# Fitting a nanobody to a fungal ACB domain

A tyrosine on one of the target's helices is the hub of this site, touched by both CDR1 and CDR2 of the starting nanobody. The target is an ACB domain-containing protein from the fungal family Clavicipitaceae. All structures and outcomes here are predictions, with no experimental measurements behind them.

Target sequence: MPAKPFTPTDNEAFNQAVAAANKFSDEGVQVSKDDQLRLYGLFKFSIGEEAPKGGLFDPTRRYMYDAYKKVVDEGKTVKEAQDEYVALVDKLKASGDKA

Starting nanobody: QVQLVESGGGLVQPGGSLRLSCAASGSISSISIMGWYRQAPGKQRELVAHIFDERNTGYADSVKGRFTISRDNAKNTVYLQMNSLKPEDTAVYYCNEVKIRINPGTGTLEKLYDSWGQGTQVTVSS

Structure prediction before any mutation:
Amino acid sequence: MPAKPFTPTDNEAFNQAVAAANKFSDEGVQVSKDDQLRLYGLFKFSIGEEAPKGGLFDPTRRYMYDAYKKVVDEGKTVKEAQDEYVALVDKLKASGDKA
Amino acid sequence: QVQLVESGGGLVQPGGSLRLSCAASGSISSISIMGWYRQAPGKQRELVAHIFDERNTGYADSVKGRFTISRDNAKNTVYLQMNSLKPEDTAVYYCNEVKIRINPGTGTLEKLYDSWGQGTQVTVSS
Repeated sequence: MPAKPFTPTDNEAFNQAVAAANKFSDEGVQVSKDDQLRLYGLFKFSIGEEAPKGGLFDPTRRYMYDAYKKVVDEGKTVKEAQDEYVALVDKLKASGDKA
Repeated sequence: QVQLVESGGGLVQPGGSLRLSCAASGSISSISIMGWYRQAPGKQRELVAHIFDERNTGYADSVKGRFTISRDNAKNTVYLQMNSLKPEDTAVYYCNEVKIRINPGTGTLEKLYDSWGQGTQVTVSS
């Protein structure tokens, strides 16, 4: 499925983390299933977009939506979600570079 | 090459129970969504239940309250406990695994594979 264009936010550290995460597959950075879902949820919340809601017959989209909803339910601000995204991306990049 | 092996089918009277199992050779680092589908003669294959983990499951309305899907990660095995079986549950039951990857910077979904077992027959007849 084609990716939507990412409109940069006013948080430059977050924008840079998104660009770095976008390259993880090409750079061979391994991202666990839990981290993939966490980053996805944080990303959608950080850019002000609701994740598409999946139906019963689309369990992949349902579980992606659940990851987004978990971030919503934590009650964090957009800035807090952006900061957590940056921290997790930095952690993964450091681990992948040394692995 | 992922291989899925179902077992546990058979003949049972209405009101009876069966437990299906499906063993998969899985990767720890990939998102794996497993499920059970069924196909009765002359009908299209339909979703019965799916599972990501113990807290993330889903069921077709026709089986809610009667069937329970569960997953044993140590054995890489998914189970379908089928209680209160009815003649309309008669079908070939197929195990399915979909492995995906999510690009954390774009949200792009990549389907790594979508594998099916050979099926196991469940017959509910008096």

Numbering runs sequentially along each chain and follows no antibody scheme. The tyrosine is target Y63, initially surrounded by binder I33, H50, F52 and N56. The binder's framework residue L47 covers target L56 and F57. From CDR3, binder I102 rests among target L37, Y40 and M64, while binder P104 lies against target A21 and L39. Each variant is built on the incumbent, the best design so far, and compared with it. All substitutions are in the binder.

## 1. What does S29Y/T106N do?

The modelled interaction gets stronger, and this variant becomes the incumbent. In CDR1, serine only grazes the target, whereas Y29 rests on target Q30 and makes a backbone hydrogen bond with Q36. In CDR3, threonine leans on target N22, while the amide-bearing N106 hydrogen-bonds to it and reaches target A3. Either substitution could supply the gain.

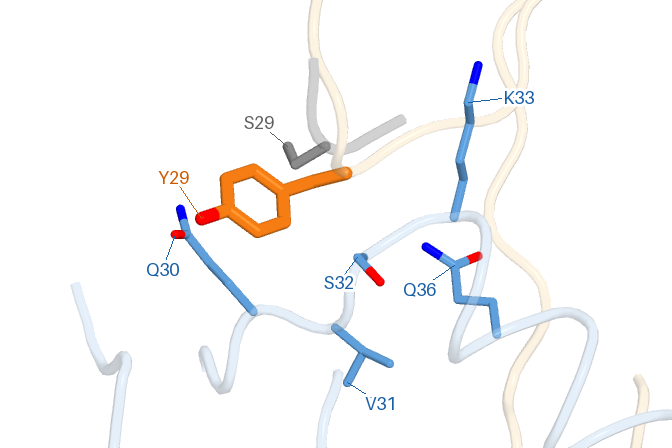
S29Y beside target Q30, V31 and Q36, with the old side chain in gray, the new one in orange and target residues in blue. In every panel, a dashed line is a polar contact in that particular model; the text goes by what most predictions agree on, which may be fewer bonds.

## 2. How does T108E fare?

The computed interaction is about the same, so the incumbent stays. The longer glutamate in CDR3 settles against target A3, which threonine only brushes, but binder N106 loses its hydrogen bond to target N22. The gain and loss may cancel, or both may matter little.

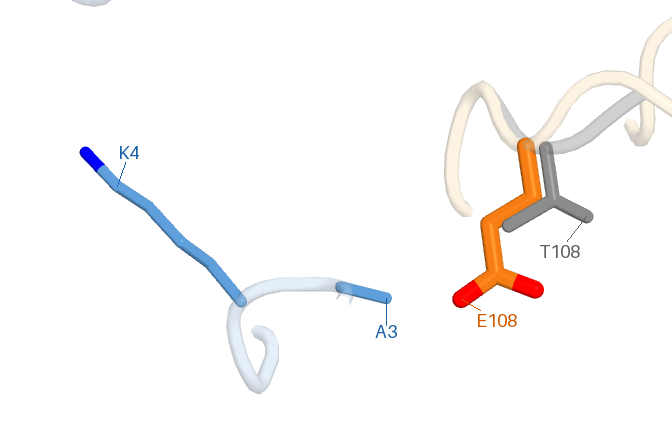
T108E near target A3 and K4.

## 3. What follows from N56R/L109V?

The pair is computed to be favorable and is carried forward. In the incumbent, N56 of CDR2 no longer has a stable partner, while arginine lies against target Y63 and adds a backbone hydrogen bond with it. The shorter valine in CDR3 keeps target M64 but lets go of T60. Renewed contact with the tyrosine is a plausible cause, though the substitutions are not separated here.

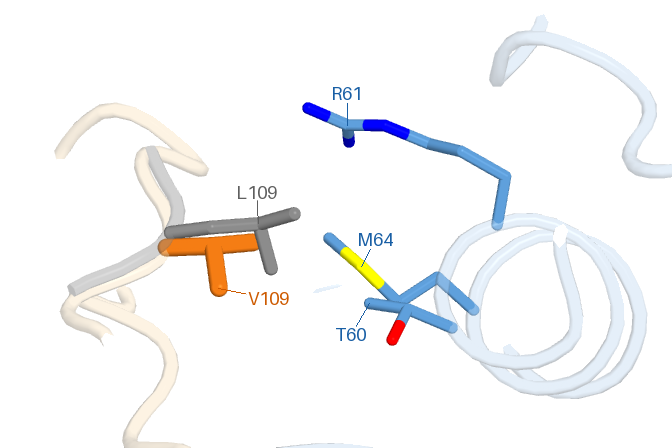
L109V with target T60, R61 and M64.

## 4. What happens with Y29S/N106W?

Predicted binding is essentially unchanged, and neither substitution is kept. Returning to serine gives up the close fit to target Q30 and the backbone hydrogen bond with Q36, and binder I28 loses its backbone pairing with target K33. Tryptophan trades the hydrogen bond to target N22 for broad contact across A3, K4, P5, F6 and N22. Its large ring may compensate for the loosening of CDR1.

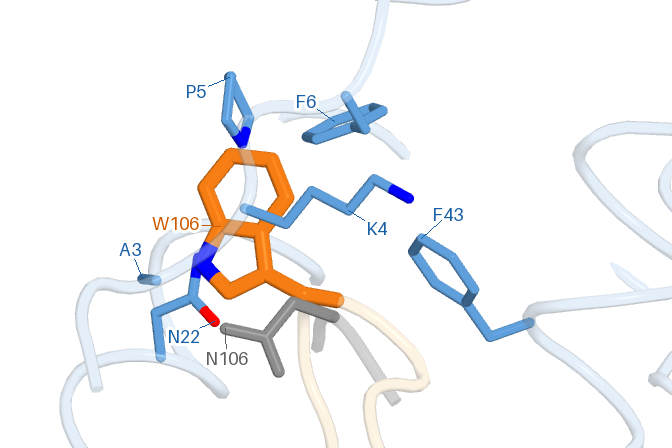
N106W alongside target A3, K4, P5, F6 and N22.

## 5. What is the effect of H50L/I102L/G105L?

The modelled interaction gets much weaker, and the incumbent stands. Leucine at CDR2 position 50 still meets target P59 but cannot reproduce histidine's hydrogen bond to Y63. In CDR3, the differently branched L102 loses target L37 and the backbone hydrogen bond with Q36. L105 presses on target N22, where glycine makes only glancing contact. Binder I28 and Y29 also lose backbone hydrogen bonds, and the damage cannot be assigned to any one substitution.

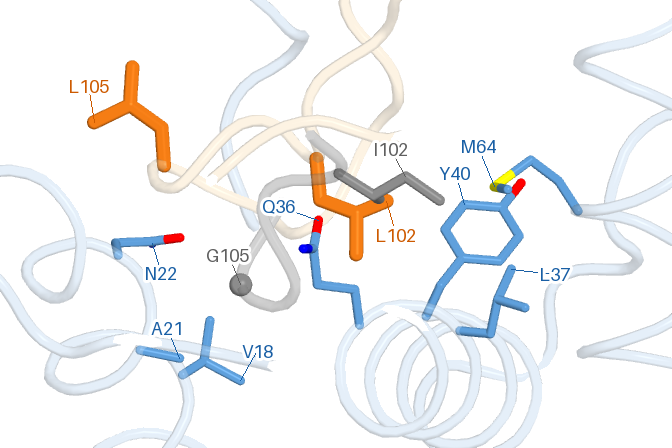
I102L and G105L among target N22, Q36, L37, Y40 and M64.

## 6. Where does F52Y/G105R lead?

This variant is computed to be unfavorable and is dropped. Tyrosine in CDR2 stays against target L37 and Y63, reaches K33 and hydrogen-bonds to D34, but the backbone hydrogen bond with Y63 disappears. Arginine in CDR3 lies against target V18 and N22, and neighboring binder N106 loses its hydrogen bond to N22. As in variant 5, replacing G105 may crowd the loop, though the other substitution could contribute.

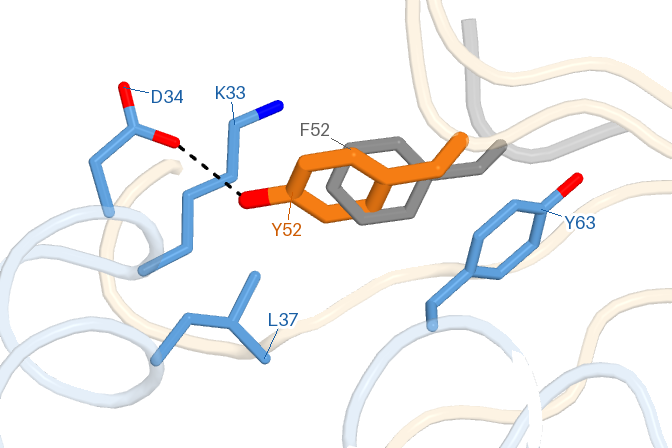
F52Y with target K33, D34, L37 and Y63.

## 7. What does E54N do on its own?

It strengthens the modelled interaction and joins the incumbent. Glutamate at this CDR2 position has no lasting partner, whereas the shorter, neutral asparagine sits against target Y63. The surroundings rearrange: binder I31 reaches that tyrosine, and binder F52 meets target P59 and R62. Binder H50, F52 and R56 lose hydrogen bonds with target Y63, which suggests that a close fit here can outweigh particular polar links.

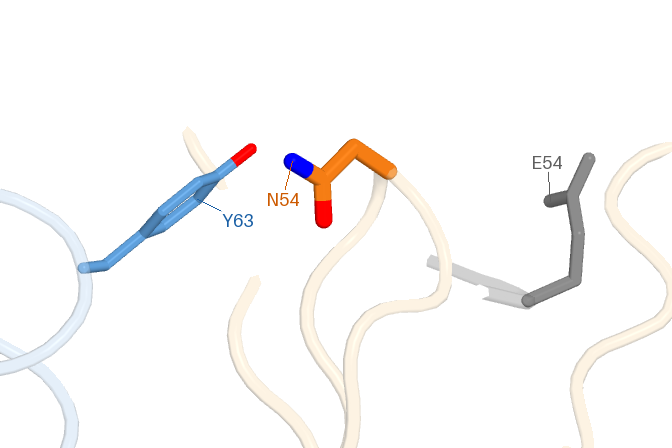
E54N beside target Y63, with the old binder superimposed on the new pose.

## 8. How does F52L/G107N compare?

The computed effect is favorable, giving a new incumbent. Leucine in CDR2 retains target Y63 but gives up phenylalanine's contacts with P59 and R62. In CDR3, asparagine rests against the rings of target Y40 and F43, where glycine offers almost nothing. Binder S32 and D53 also gain backbone hydrogen bonds with target Y63. The benefit could come from resettling around that tyrosine, from the added CDR3 contact, or from both.

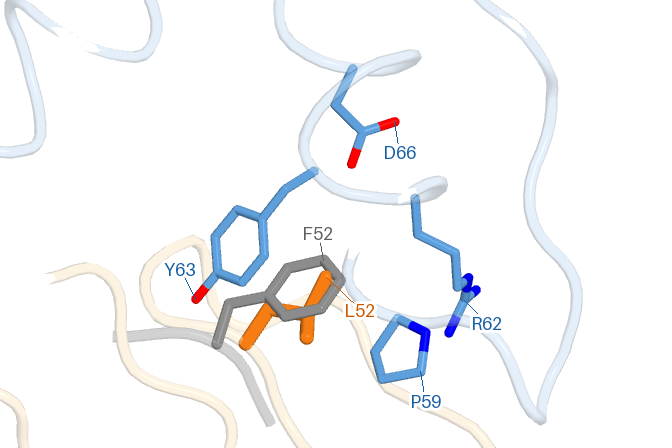
F52L near target P59, R62, Y63 and D66.

## 9. What comes of D53E?

The modelled interaction holds level, so aspartate stays. Either acid at this CDR2 position forms a salt bridge with target K33 and a backbone hydrogen bond with Y63. Glutamate no longer lies against the tyrosine, while binder L52 gains target R62. The flexible lysine seems to accommodate either length of acid.

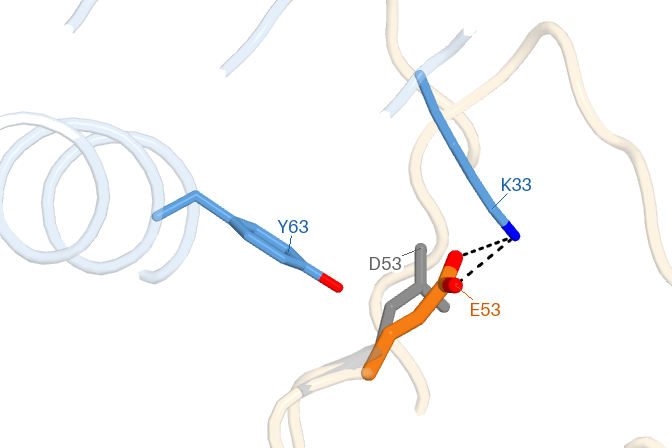
D53E with target K33 and Y63.

## 10. What happens with the reversal R56N?

It is computed to be about neutral, and the incumbent keeps arginine. By now, binder R56 forms a salt bridge with target D66 but also sits near the positive charge of target R62. Asparagine exchanges both attraction and repulsion for contact and a backbone hydrogen bond with target Y63. The arrangements appear comparable, which cautions against crediting arginine alone for variant 3.

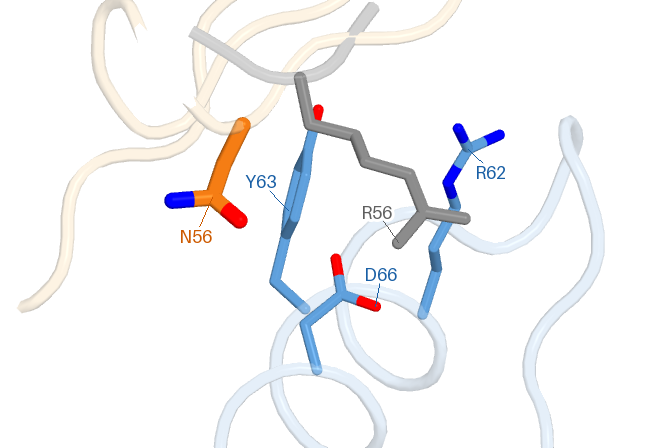
R56N beside target R62, Y63 and D66.

## 11. And what of R56N/N106G?

Together they weaken the modelled interaction and are discarded. N56 behaves as in variant 10. Glycine at CDR3 position 106 loses contact with target A3 and N22, including the hydrogen bond, and only skims L39, Y40 and F43. Since R56N alone is neutral on this incumbent, N106G is the likely cause. Variants 2 and 4 tolerate losing that hydrogen bond, so the cost may lie in removing the side chain altogether or making the loop more flexible.

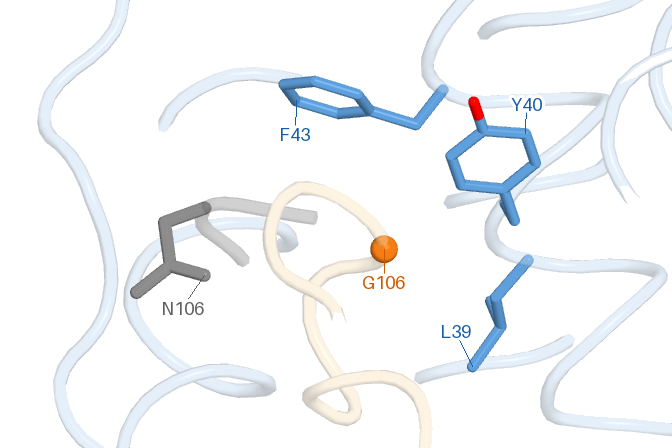
N106G near target L39, Y40 and F43, with the old binder overlaid on the new pose.

## 12. How does D53E/I100V/N107G turn out?

The modelled interaction gets stronger, and all three substitutions are carried forward. E53 preserves the salt bridge to target K33. In CDR3, valine draws back from target T60, and the restored glycine gives up close contact with Y40 and F43. Elsewhere, binder I33 regains target T60, and binder L52 reaches target P59 and R62.

The contacts at the substituted positions do not explain the gain. With D53E neutral alone, a slimmer CDR3 may let the other loops seat better.

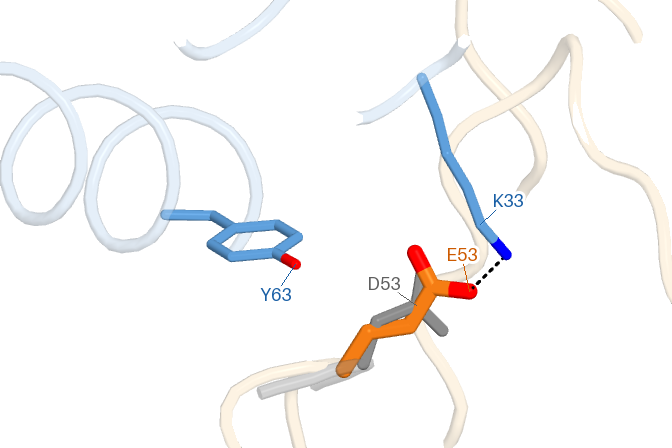
D53E next to target K33 and Y63.

## 13. What does G105F/N106R bring?

The pair is computed to be strongly unfavorable, leaving the incumbent in place. Phenylalanine meets target V18, N22 and F43, while arginine touches target A3 and lacks asparagine's hydrogen bond to N22. The adjoining stretch of CDR3 suffers: N103 loses its hydrogen bond to the backbone of target N22, and P104 loses both target A21 and its backbone hydrogen bond with Y85. The added bulk plausibly pries this turn from its seat.

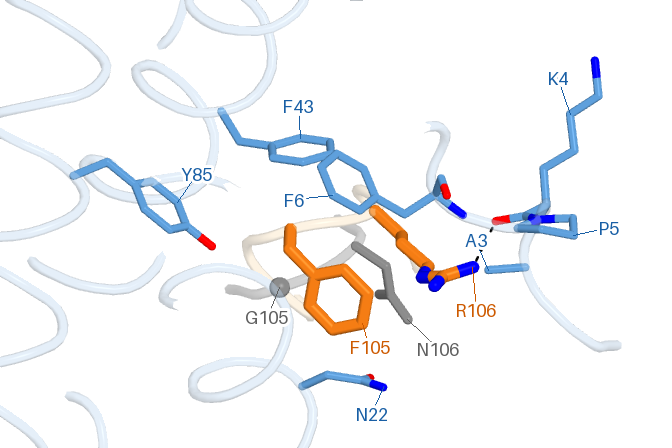
G105F and N106R among target A3, N22, F43 and Y85.

## 14. What results from Y29M/G105D?

The modelled interaction gets weaker, and the variant is set aside. Methionine in CDR1 keeps target Q30 and the backbone hydrogen bond with Q36, but lacks the tyrosine's present reach across target V31 and S32. Aspartate in CDR3 touches target A3, while binder N103 and N106 lose hydrogen bonds with target N22. Either the reduced CDR1 coverage or the disturbed turn could be responsible.

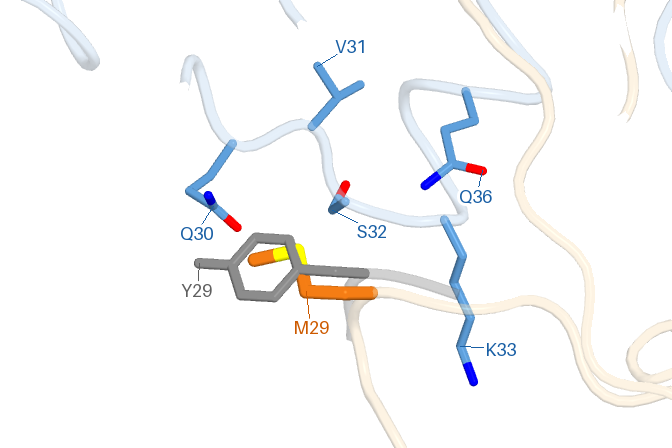
Y29M beside target Q30, V31, S32 and Q36.

## 15. How does the design respond to Y29F/I33L/L52S?

The computed result is very unfavorable, so nothing is kept. Phenylalanine lacks only tyrosine's hydroxyl, yet holds no stable contact, and binder S27 and I28 lose their backbone hydrogen bonds with target K33. Also in CDR1, L33 keeps target P59 but exchanges T60 for Y63. The small serine in CDR2 engages target Y63 while abandoning P59 and R62. CDR1 appears to come partly loose, though the missing hydroxyl cannot be singled out.

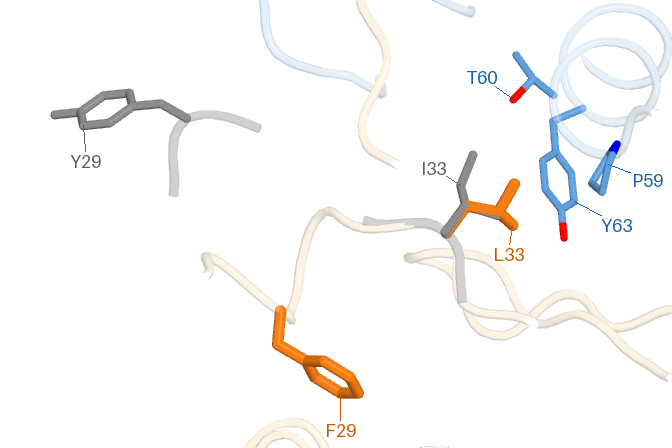
Y29F and I33L with target P59, T60 and Y63, the old binder superimposed on the new pose.

## 16. What does I31H/G58E do?

The modelled interaction becomes far weaker, and the incumbent remains. Isoleucine in CDR1 bridges target K33, L37 and Y63, whereas the more polar histidine meets only target S32 and K33. Glutamate in CDR2 forms a salt bridge with target R62, which glycine scarcely reaches. However, the pose shifts, binder S27 and I28 lose their hydrogen bonds with target K33, and binder Y29 leaves target Q30. Either substitution might drive the shift.

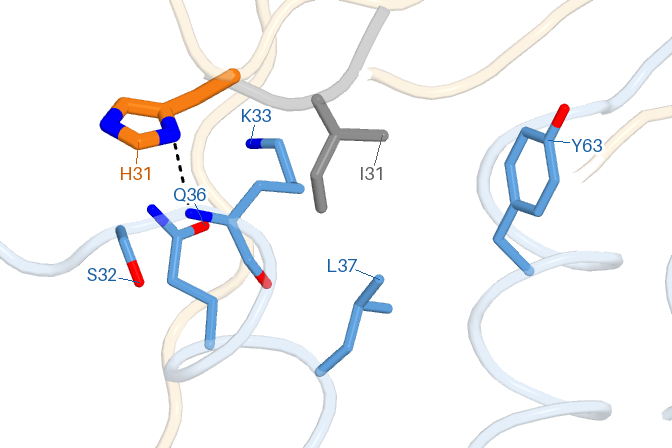
I31H among target S32, K33, L37 and Y63.

## Which design comes out best?

Variant 12 does, with predicted binding far better than at the start and a confidently modelled interface. It carries S29Y/F52L/D53E/E54N/N56R/I100V/T106N/L109V.

Final nanobody: QVQLVESGGGLVQPGGSLRLSCAASGSIYSISIMGWYRQAPGKQRELVAHILENRRTGYADSVKGRFTISRDNAKNTVYLQMNSLKPEDTAVYYCNEVKVRINPGNGTVEKLYDSWGQGTQVTVSS

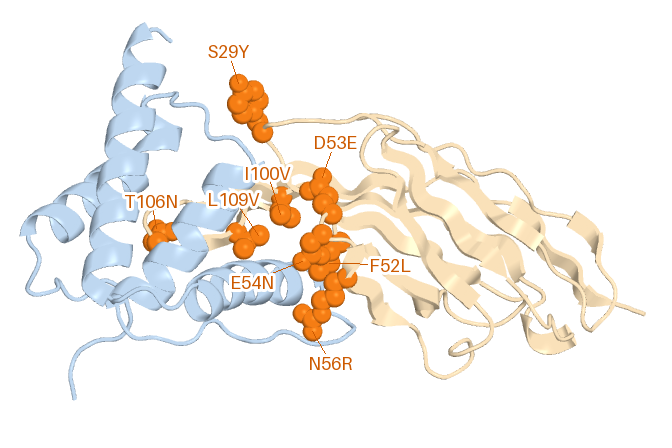
The whole final complex, with the target in pale blue, the binder in pale orange and side chains that differ from the start as orange spheres.

## What does this target want from a binder?

The predictions favor a close fit around target Y63 and nearby P59, T60 and R62. Binder I31, I33 and L52 supply aliphatic surface, H50 adds hydrogen bonds, and L47 covers target L56 and F57. Neutral asparagine is preferred to glutamate at binder position 54, the only gain traced to a single substitution. Either acid at 53 suits target K33, and arginine or asparagine serves at 56.

In CDR1, the favored arrangement lays Y29 across target Q30 to S32, with S27 and I28 making backbone hydrogen bonds with target K33. In CDR3, it has hydrophobic I102 against target L37, Y40 and M64, P104 seated by target A21 and Y85, and a side chain at 106 that engages target N22.

The predictions argue against glycine at binder position 106 and for keeping it at 105, where aliphatic, aromatic, positive and negative replacements all appear in unfavorable variants, although always alongside other substitutions. They also discourage gaining a new contact, even a salt bridge, at the expense of the backbone hydrogen bonds that hold CDR1 and CDR3 to the target.